An exposed β-strand beside a patch of greasy side chains poses two chemical problems at once. Its backbone amides and carbonyls need hydrogen-bond partners, while the hydrocarbon next door is best kept away from water. Such a site, bordered by charged and polar residues, lies on the target here, an F-box domain-containing protein from Bdelloidea. Every structure below was a computer model, and every binding outcome a prediction drawn from it rather than a measurement.

The target sequence: MTPSTANILTLSDEILLNIFNKLDNMDVLYSIIGVNRILDRVARDTSFTQSLNFLKILDNTNNLKINFILDRFCLDIIPRIKHSIKCLTIDLFSIDRVLRIGNYPQLRKLTLNNVQR

The starting design, a 69-residue minibinder: DKNLSYTIEKDDLDKREKILRKDLEEAKKEGDEKKIKFVSKALNFVAWFRIGLGDPSEEEKEKFIKAFQ

Co-folded model of the target and the binder:
């Protein structure tokens, strides 16, 4: 019986992990965290949560969408994974919202890029 | 110039701060206003790293953010 091979929710965690590993981790986090209990569990794997690079989000998005995306990361996604974050890459536009969350106990490396918006 | 970046690692915070404070004093003696601004921003960046490691109050967060803007 193969009625669920197209249904992502019936796939095993191992298969889901392989699929997600082919995507950029910021896309996995943004699209998956908080969506569904099964998908959320797989997206919380340390391979997606240790290094966050906000510069990729800022390069291709107008200012209104950037605020919406940053708010979702800072209000919903980061609070769920911040204990795993070791590296943050941010710019002057994102720095106050990301650092305002605070309490990143495993943070080892912080990069600030001078990107104009 | 456009893609300038500054990276700080946790193990380097105290050493980096000492160097920056020395550079700031030298810039003040020379009256180099551009260097004073640059070094002051770098010191603020070190301070923001430290706030990220701790659990700052909302008041502490607001003071740090306002001082940098």
């Amino acid at each position: 019986m193969t009625p669920s091979t197209a249904n992502i929710l019936t796939l095993s965690d191992e298969i889901l992990l392989n699929i997600f590993n082919k995507l950029d981790n910021m896309d996995v986090l943004y699209s998956i965290i908080g969506v569904n209990r099964i998908l959320d569990r797989v997206a919380r794997d340390t391979s997606f949560t240790q290094s966050l690079n906000f510069l990729k989000i800022l390069d291709n998005t107008n200012n209104l969408k950037i605020n919406f995306i940053l708010d979702r990361f800072c209000l919903d996604i980061i609070p769920r994974i911040k204990h795993s974050i070791k590296c943050l890459t941010i710019d002057l536009f994102s720095i106050d919202r990301v650092l305002r969350i605070g309490n990143y106990p495993q943070l080892r490396k912080l990069t600030l890029n001078n990107v104009q918006r | 110039d456009k893609n300038l970046s500054y990276t700080i690692e946790k193990d380097d915070l105290d050493k980096r701060e000492k160097i920056l404070r020395k550079d700031l004093e030298e810039a003040k003696k020379e009256g180099d206003e551009k260097k004073i601004k640059f070094v002051s921003k770098a010191l603020n960046f070190v301070a923001w790293f430290r706030i990220g490691l701790g659990d700052p109050s909302e008041e502490e967060k607001e003071k740090f953010i306002k001082a940098f803007q």

The binder laid its first strand and adjoining loops along the target, making backbone hydrogen bonds with target Arg108, Leu110, Leu112 and Asn114. Its second and third helices covered the neighboring surface, including target Ile95 and Leu99. Each mutant was made from, and compared with, the best design so far, called the working design.

The first mutant had lysine in place of Glu9 and serine in place of Phe49, and the call for predicted binding was sharply down. Phe49, on the binder's second helix, had rested against target Leu107, Lys109 and Leu110, while Glu9, on the strand, only grazed target Arg108 and Lys109. The mutant could not be placed reliably on the target. Lost hydrophobic cover and a new positive charge near basic residues were both plausible causes.

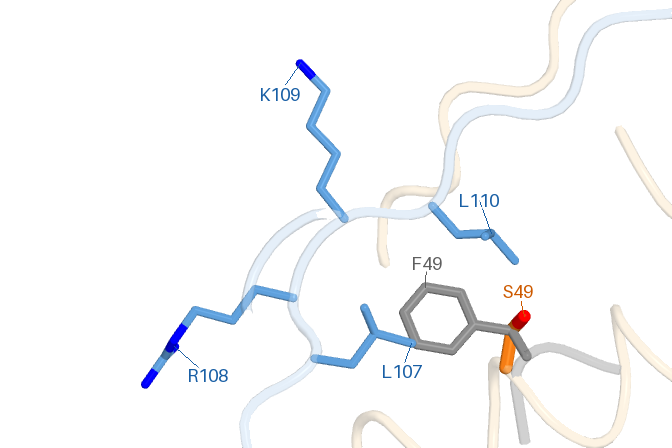
Serine (orange) in place of binder Phe49 (gray), with target Leu107, Arg108, Lys109 and Leu110 in blue. The close-ups each come from a single predicted structure, whose polar contacts are dashed; the text follows the consensus of the predictions, so the two can differ.

The binder was next given threonine in place of Phe49 and glutamine in place of Leu53. What followed was a large impairment of modelled binding. Leu53, also on the second helix, had brushed target Asn103, Tyr104 and Leu107, and no dependable complex emerged after the change. Both substitutions made hydrophobic positions more polar, which probably suited the target's leucines poorly, though their effects could not be separated.

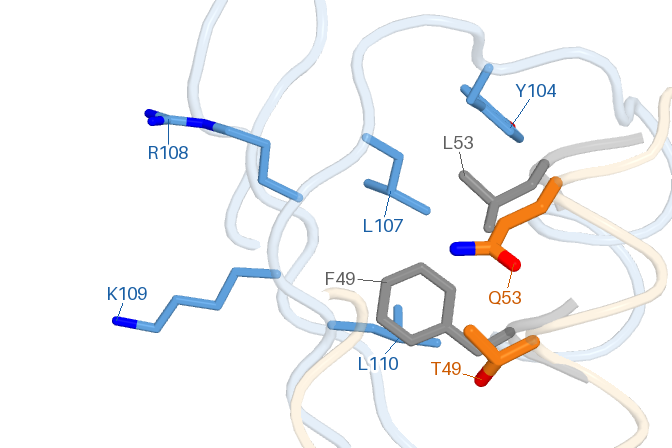
Threonine and glutamine in place of binder Phe49 and Leu53, overlaid on the earlier pose, with target Tyr104, Leu107, Lys109 and Leu110.

The mutant with only leucine in place of Phe49 lost predicted affinity. Its position on the target was uncertain too. Because leucine is itself hydrophobic, greasiness alone seemed insufficient here: reaching across target Leu107 and Leu110 may have required the ring's size and flat face.

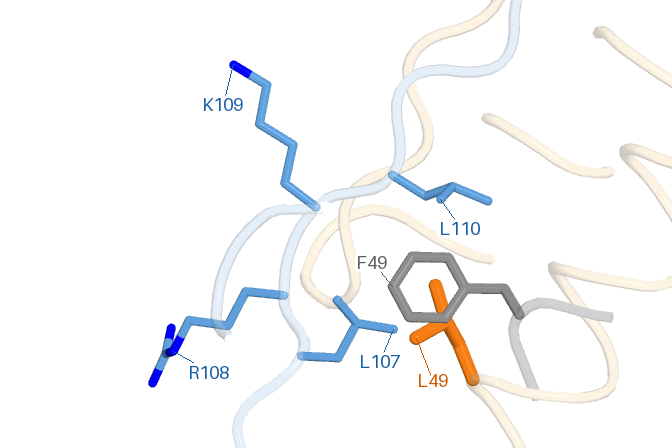
Leucine in place of binder Phe49, with target Leu107 through Leu110.

In silico, affinity with threonine in place of Asn3 was on par with the working design. This loop residue had made no lasting contact, and threonine only skimmed target Asn114. Swapping small polar side chains at the fringe apparently changed little, and the substitution was not kept.

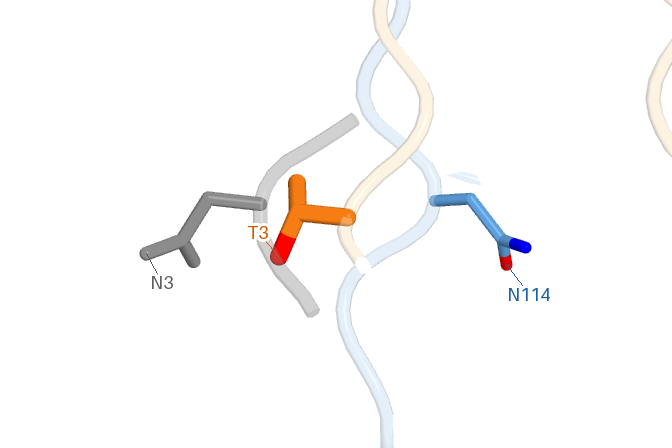
Threonine in place of binder Asn3, with target Asn114.

For histidine in place of Tyr6, the computed call was that binding went down. Tyr6 had joined the binder's strand to target Leu112 through backbone hydrogen bonding, and the mutant had no trustworthy placement. Histidine offers the same backbone groups, so that contact did not explain the loss.

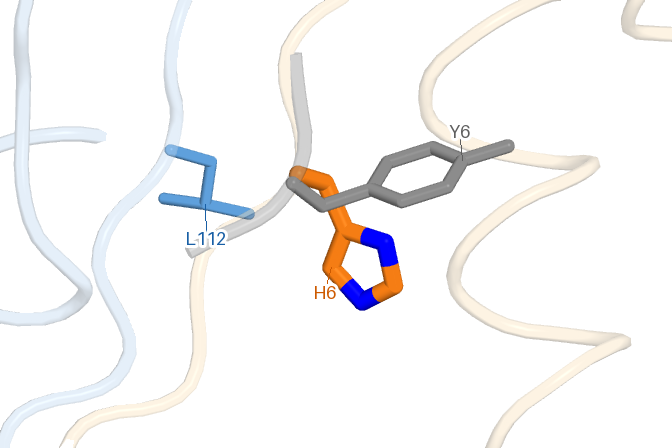
Histidine in place of binder Tyr6, with target Leu112.

Putting alanine in place of Ile8 and serine in place of Glu9 severely impaired predicted binding. Ile8 had paired with the backbone of target Leu110, next to Glu9's faint contacts with target Arg108 and Lys109. The model gave no clear arrangement for the mutant. Alanine favors strands less than isoleucine does and may have loosened the pairing, but the serine could also have contributed.

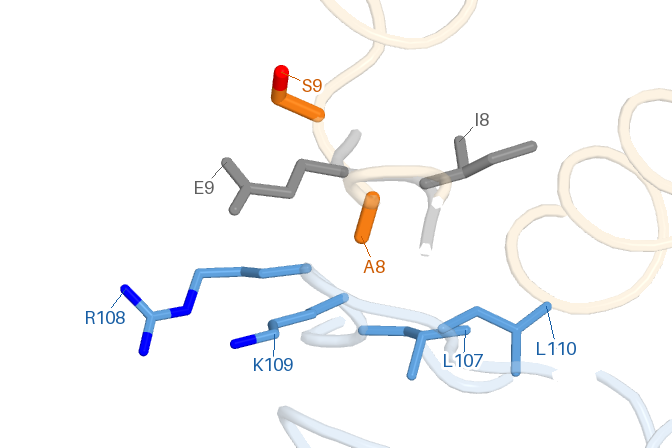
Alanine and serine in place of binder Ile8 and Glu9, overlaid on the earlier pose, with target Leu107 through Leu110.

The mutant with valine in place of Leu4 and alanine in place of Asp55 roughly kept its expected affinity. In the loop before the strand, valine retained leucine's backbone bonding to target Asn114, extended it to Val115 and leaned on Arg117. Binder position 55, in another loop, stayed in glancing contact with target Asn103. The added contacts brought no net benefit, so the starting sequence remained the working design.

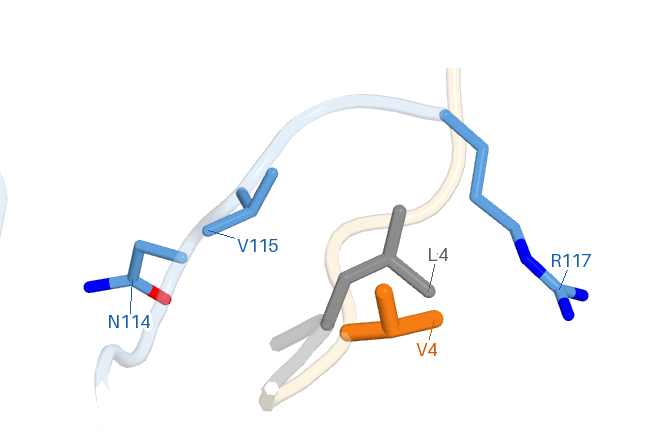
Valine in place of binder Leu4, with target Asn114, Val115 and Arg117.

With glutamine in place of Ser5 and isoleucine in place of Lys61, the prediction was that binding fell. Ser5, on the strand, had lain against target Asn113. Lys61, on the third helix, had touched target Arg100 and hydrogen-bonded to its backbone, which an isoleucine side chain cannot do. That was one possible cause, but the mutant yielded no reliable complex in which to check.

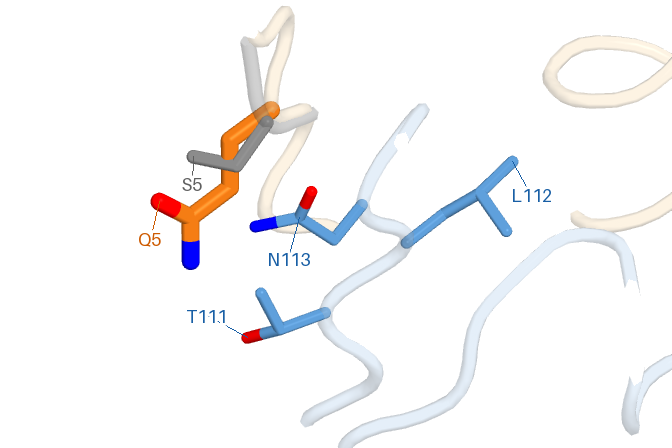
Glutamine in place of binder Ser5, with target Thr111, Leu112 and Asn113.

The binder then received leucine in place of Phe45, and what followed was enhanced binding in the model. From the second helix, leucine preserved the ring's contacts with target Ile95, Leu110 and Leu112 and added Leu99, which binder Ile65 now reached as well. A smaller aliphatic side chain may have let the helices settle more snugly against this patch. This mutant became the working design.

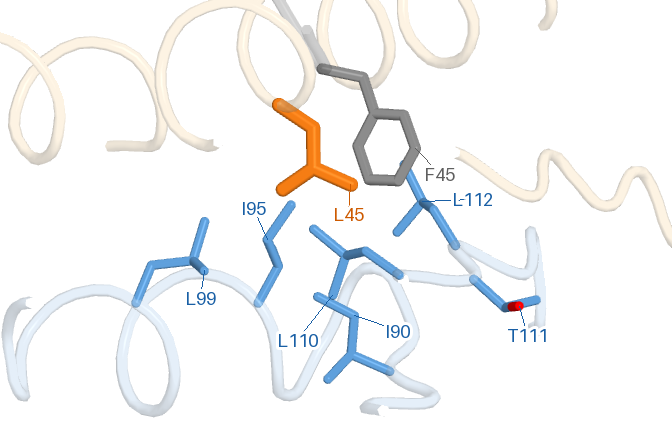
Leucine in place of binder Phe45, with target Ile95, Leu99, Leu110 and Leu112.

The mutant carrying isoleucine in place of Trp48 lost a great deal of predicted affinity. One helical turn from binder Leu45, the tryptophan had spanned target Leu99, Tyr104 and Leu107. Without it the binder found no convincing seat, probably because isoleucine cannot cover as much surface as the broad indole ring.

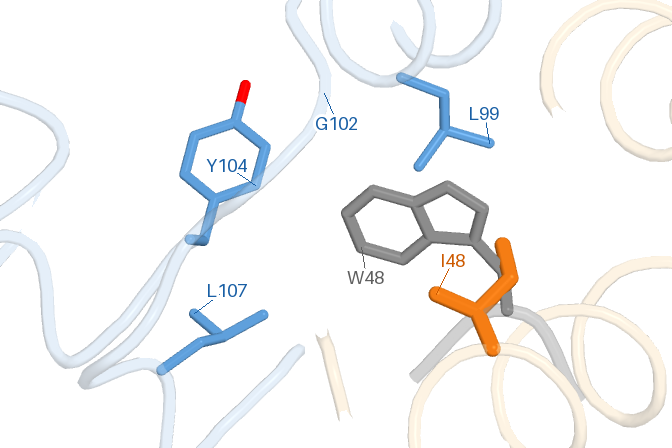
Isoleucine in place of binder Trp48, with target Leu99, Gly102, Tyr104 and Leu107.

With valine in place of Trp48, computed affinity declined steeply relative to the working design. Again the complex was too uncertain to show new contacts. Valine is smaller still, consistent with the idea that the surface from target Leu99 to Tyr104 needed a wide partner.

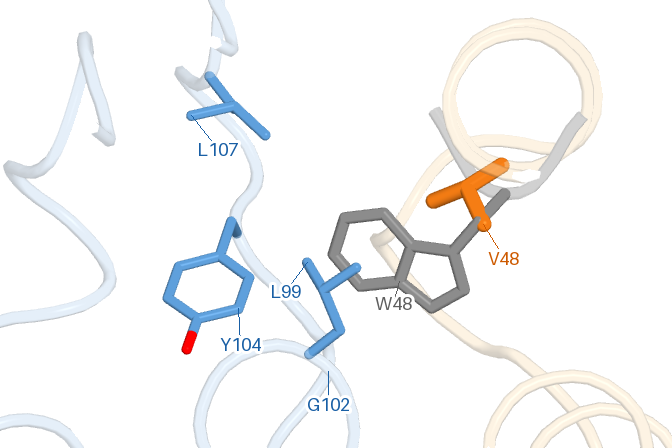
Valine in place of binder Trp48, with target Leu99, Gly102, Tyr104 and Leu107.

The call for glutamate in place of Ser5 was that predicted binding went up. In the working design, serine made only light contact with target Thr111, Leu112 and Asn113. Glutamate lay against Thr111 and Asn113 and hydrogen-bonded to the latter, suggesting that its longer chain brought a good acceptor within reach. It was carried forward alongside Leu45.

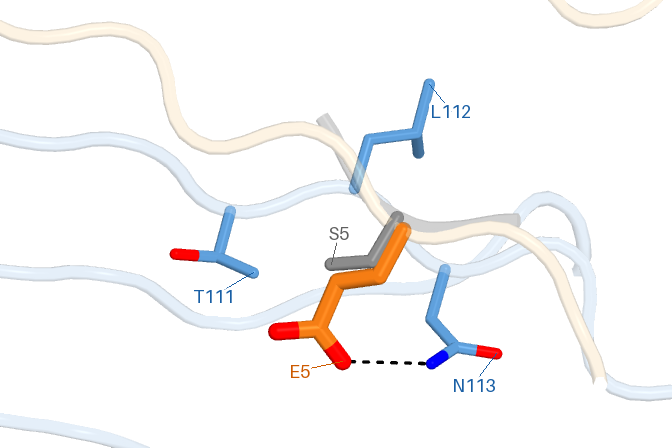
Glutamate in place of binder Ser5, with target Thr111, Leu112 and Asn113.

Installing leucine in place of Tyr6 and isoleucine in place of Leu45 enhanced modelled binding. Leu6 maintained the backbone pairing with target Leu112, while Ile45 held on to target Ile95, Leu110 and Leu112 but gave up Leu99. Elsewhere, binder Lys41 met target Leu112, and binder Phe68 met target Asp96. The benefit may have come from this wider repacking, and neither substitution could be credited alone. Both entered the working design.

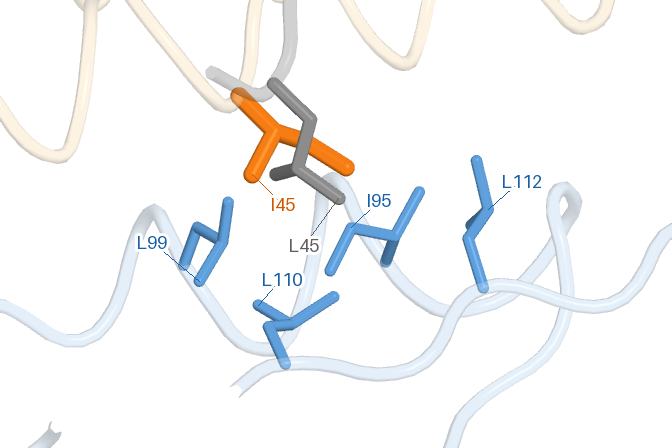
Isoleucine in place of binder Leu45, with target Ile95, Leu99, Leu110 and Leu112.

The mutant with phenylalanine in place of Leu4 and tryptophan in place of Lys37 lost much of its expected affinity. Phe4 still touched target Asn114 and paired with its backbone, but lacked leucine's additional hydrogen bonding there. On the second helix, Trp37 pressed against target Leu92 and Phe93, where lysine had scarcely reached Phe93. Meanwhile, binder Glu5 lost its hydrogen bond to target Asn113, and binder Phe38 left target Leu112 and Asn113. The added bulk may have displaced more useful contacts than it made.

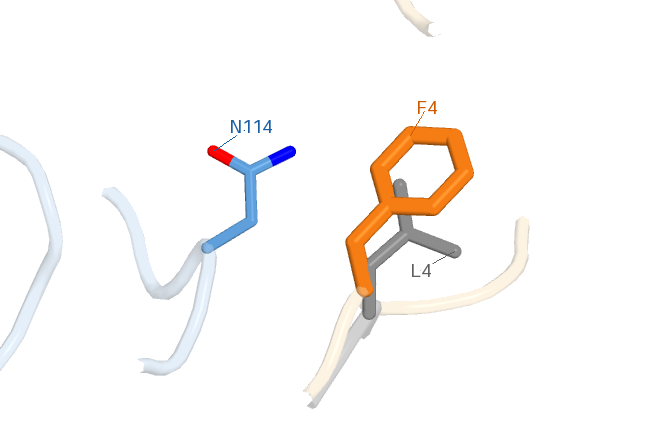
Phenylalanine in place of binder Leu4, with target Asn114.

In silico, affinity with isoleucine in place of Leu4 dropped far below that of the working design. The hydrogen bonds to target Asn114 survived, but packing against it disappeared, and binder Ile45 parted from target Ile95. Leucine's shape seemed to matter in this design. Branching near the backbone was not a general explanation, since valine had been tolerated in an earlier double mutant.

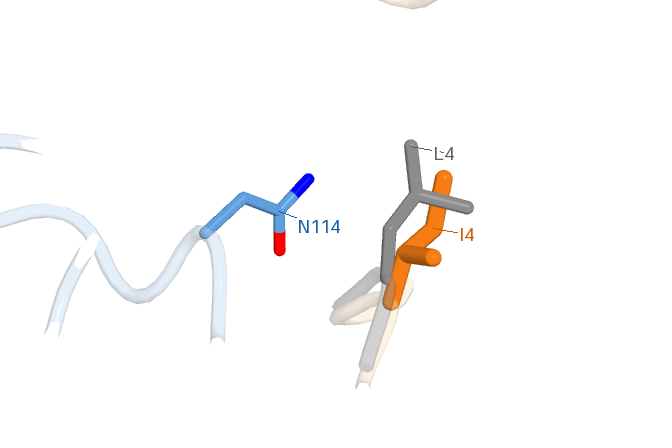
Isoleucine in place of binder Leu4, with target Asn114.

For alanine in place of Gly52, the predicted verdict was that binding went far down. By this stage the glycine, late in the second helix, had no persistent target contact. Alanine made a backbone hydrogen bond with target Tyr104, and binder Leu53, Pro56 and Lys61 picked up target Leu107, Asn103 and Gly102, respectively. However, binder Lys41 lost its salt bridge to target Asp96 and its contacts with Ile95 and Leu112. The added methyl group may have tipped the helix toward one end of the site at the other's expense.

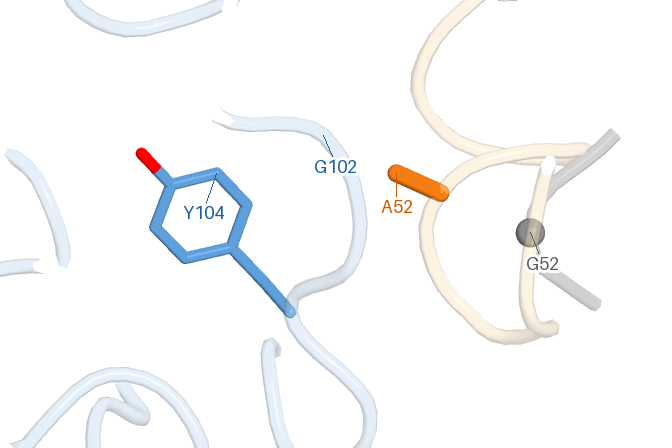
Alanine in place of binder Gly52, with target Gly102 and Tyr104.

The binder was changed to carry threonine in place of Asn3 and isoleucine in place of Leu4, and a large impairment of computed binding followed. Asn3 had come to rest on target Val115, whereas threonine merely brushed Asn114. Ile4 retained only its backbone pairing with target Asn114. Isoleucine alone had already been very costly, so threonine's share was unclear.

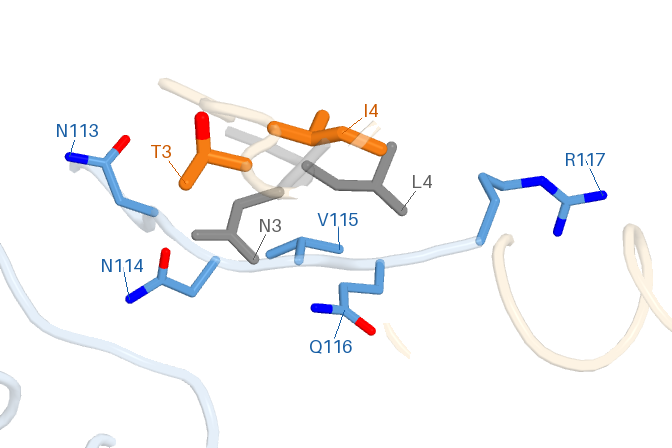
Threonine and isoleucine in place of binder Asn3 and Leu4, with target Asn113 through Arg117.

The best design overall had glutamate in place of Ser5, leucine in place of Tyr6 and isoleucine in place of Phe45. It was predicted to bind far better than the start, with a confidently modelled interface.

Its sequence: DKNLELTIEKDDLDKREKILRKDLEEAKKEGDEKKIKFVSKALNIVAWFRIGLGDPSEEEKEKFIKAFQ

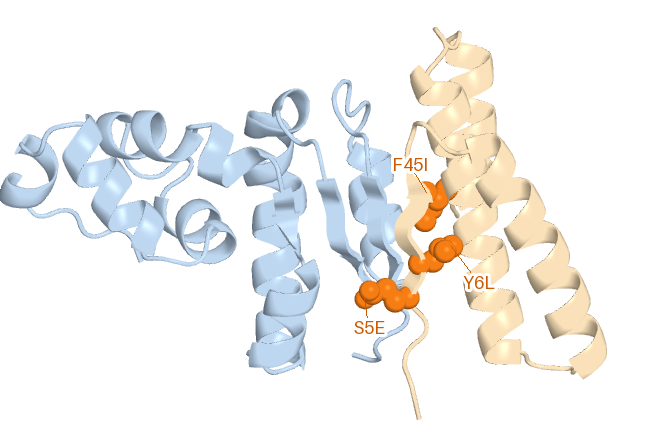
The final complex, with the target pale blue, the binder pale orange and the side chains that differ from the start as orange spheres.

For this target, the predictions favored a strand and flanking loops paired through binder positions 4, 6, 8 and 10 with the backbone of target Asn114, Leu112, Leu110 and Arg108. Along that stretch they preferred leucine at 4 and a glutamate at 5 that could reach target Asn113, with hydrophobic residues at 6 and 8 in the best design. On the second helix they favored a medium-sized aliphatic residue at 45 against target Ile95, Leu110 and Leu112, and broad aromatics at 48 and 49 over target Leu99, Tyr104, Leu107 and Leu110. Glycine was preferred to alanine at 52, perhaps because it left binder Lys41 paired with target Asp96.

The predictions disfavored smaller side chains at 48, smaller or polar ones at 49, histidine at 6 and isoleucine at 4. They also went against mutants that gained contacts at the rim of the site while giving up established ones near its center.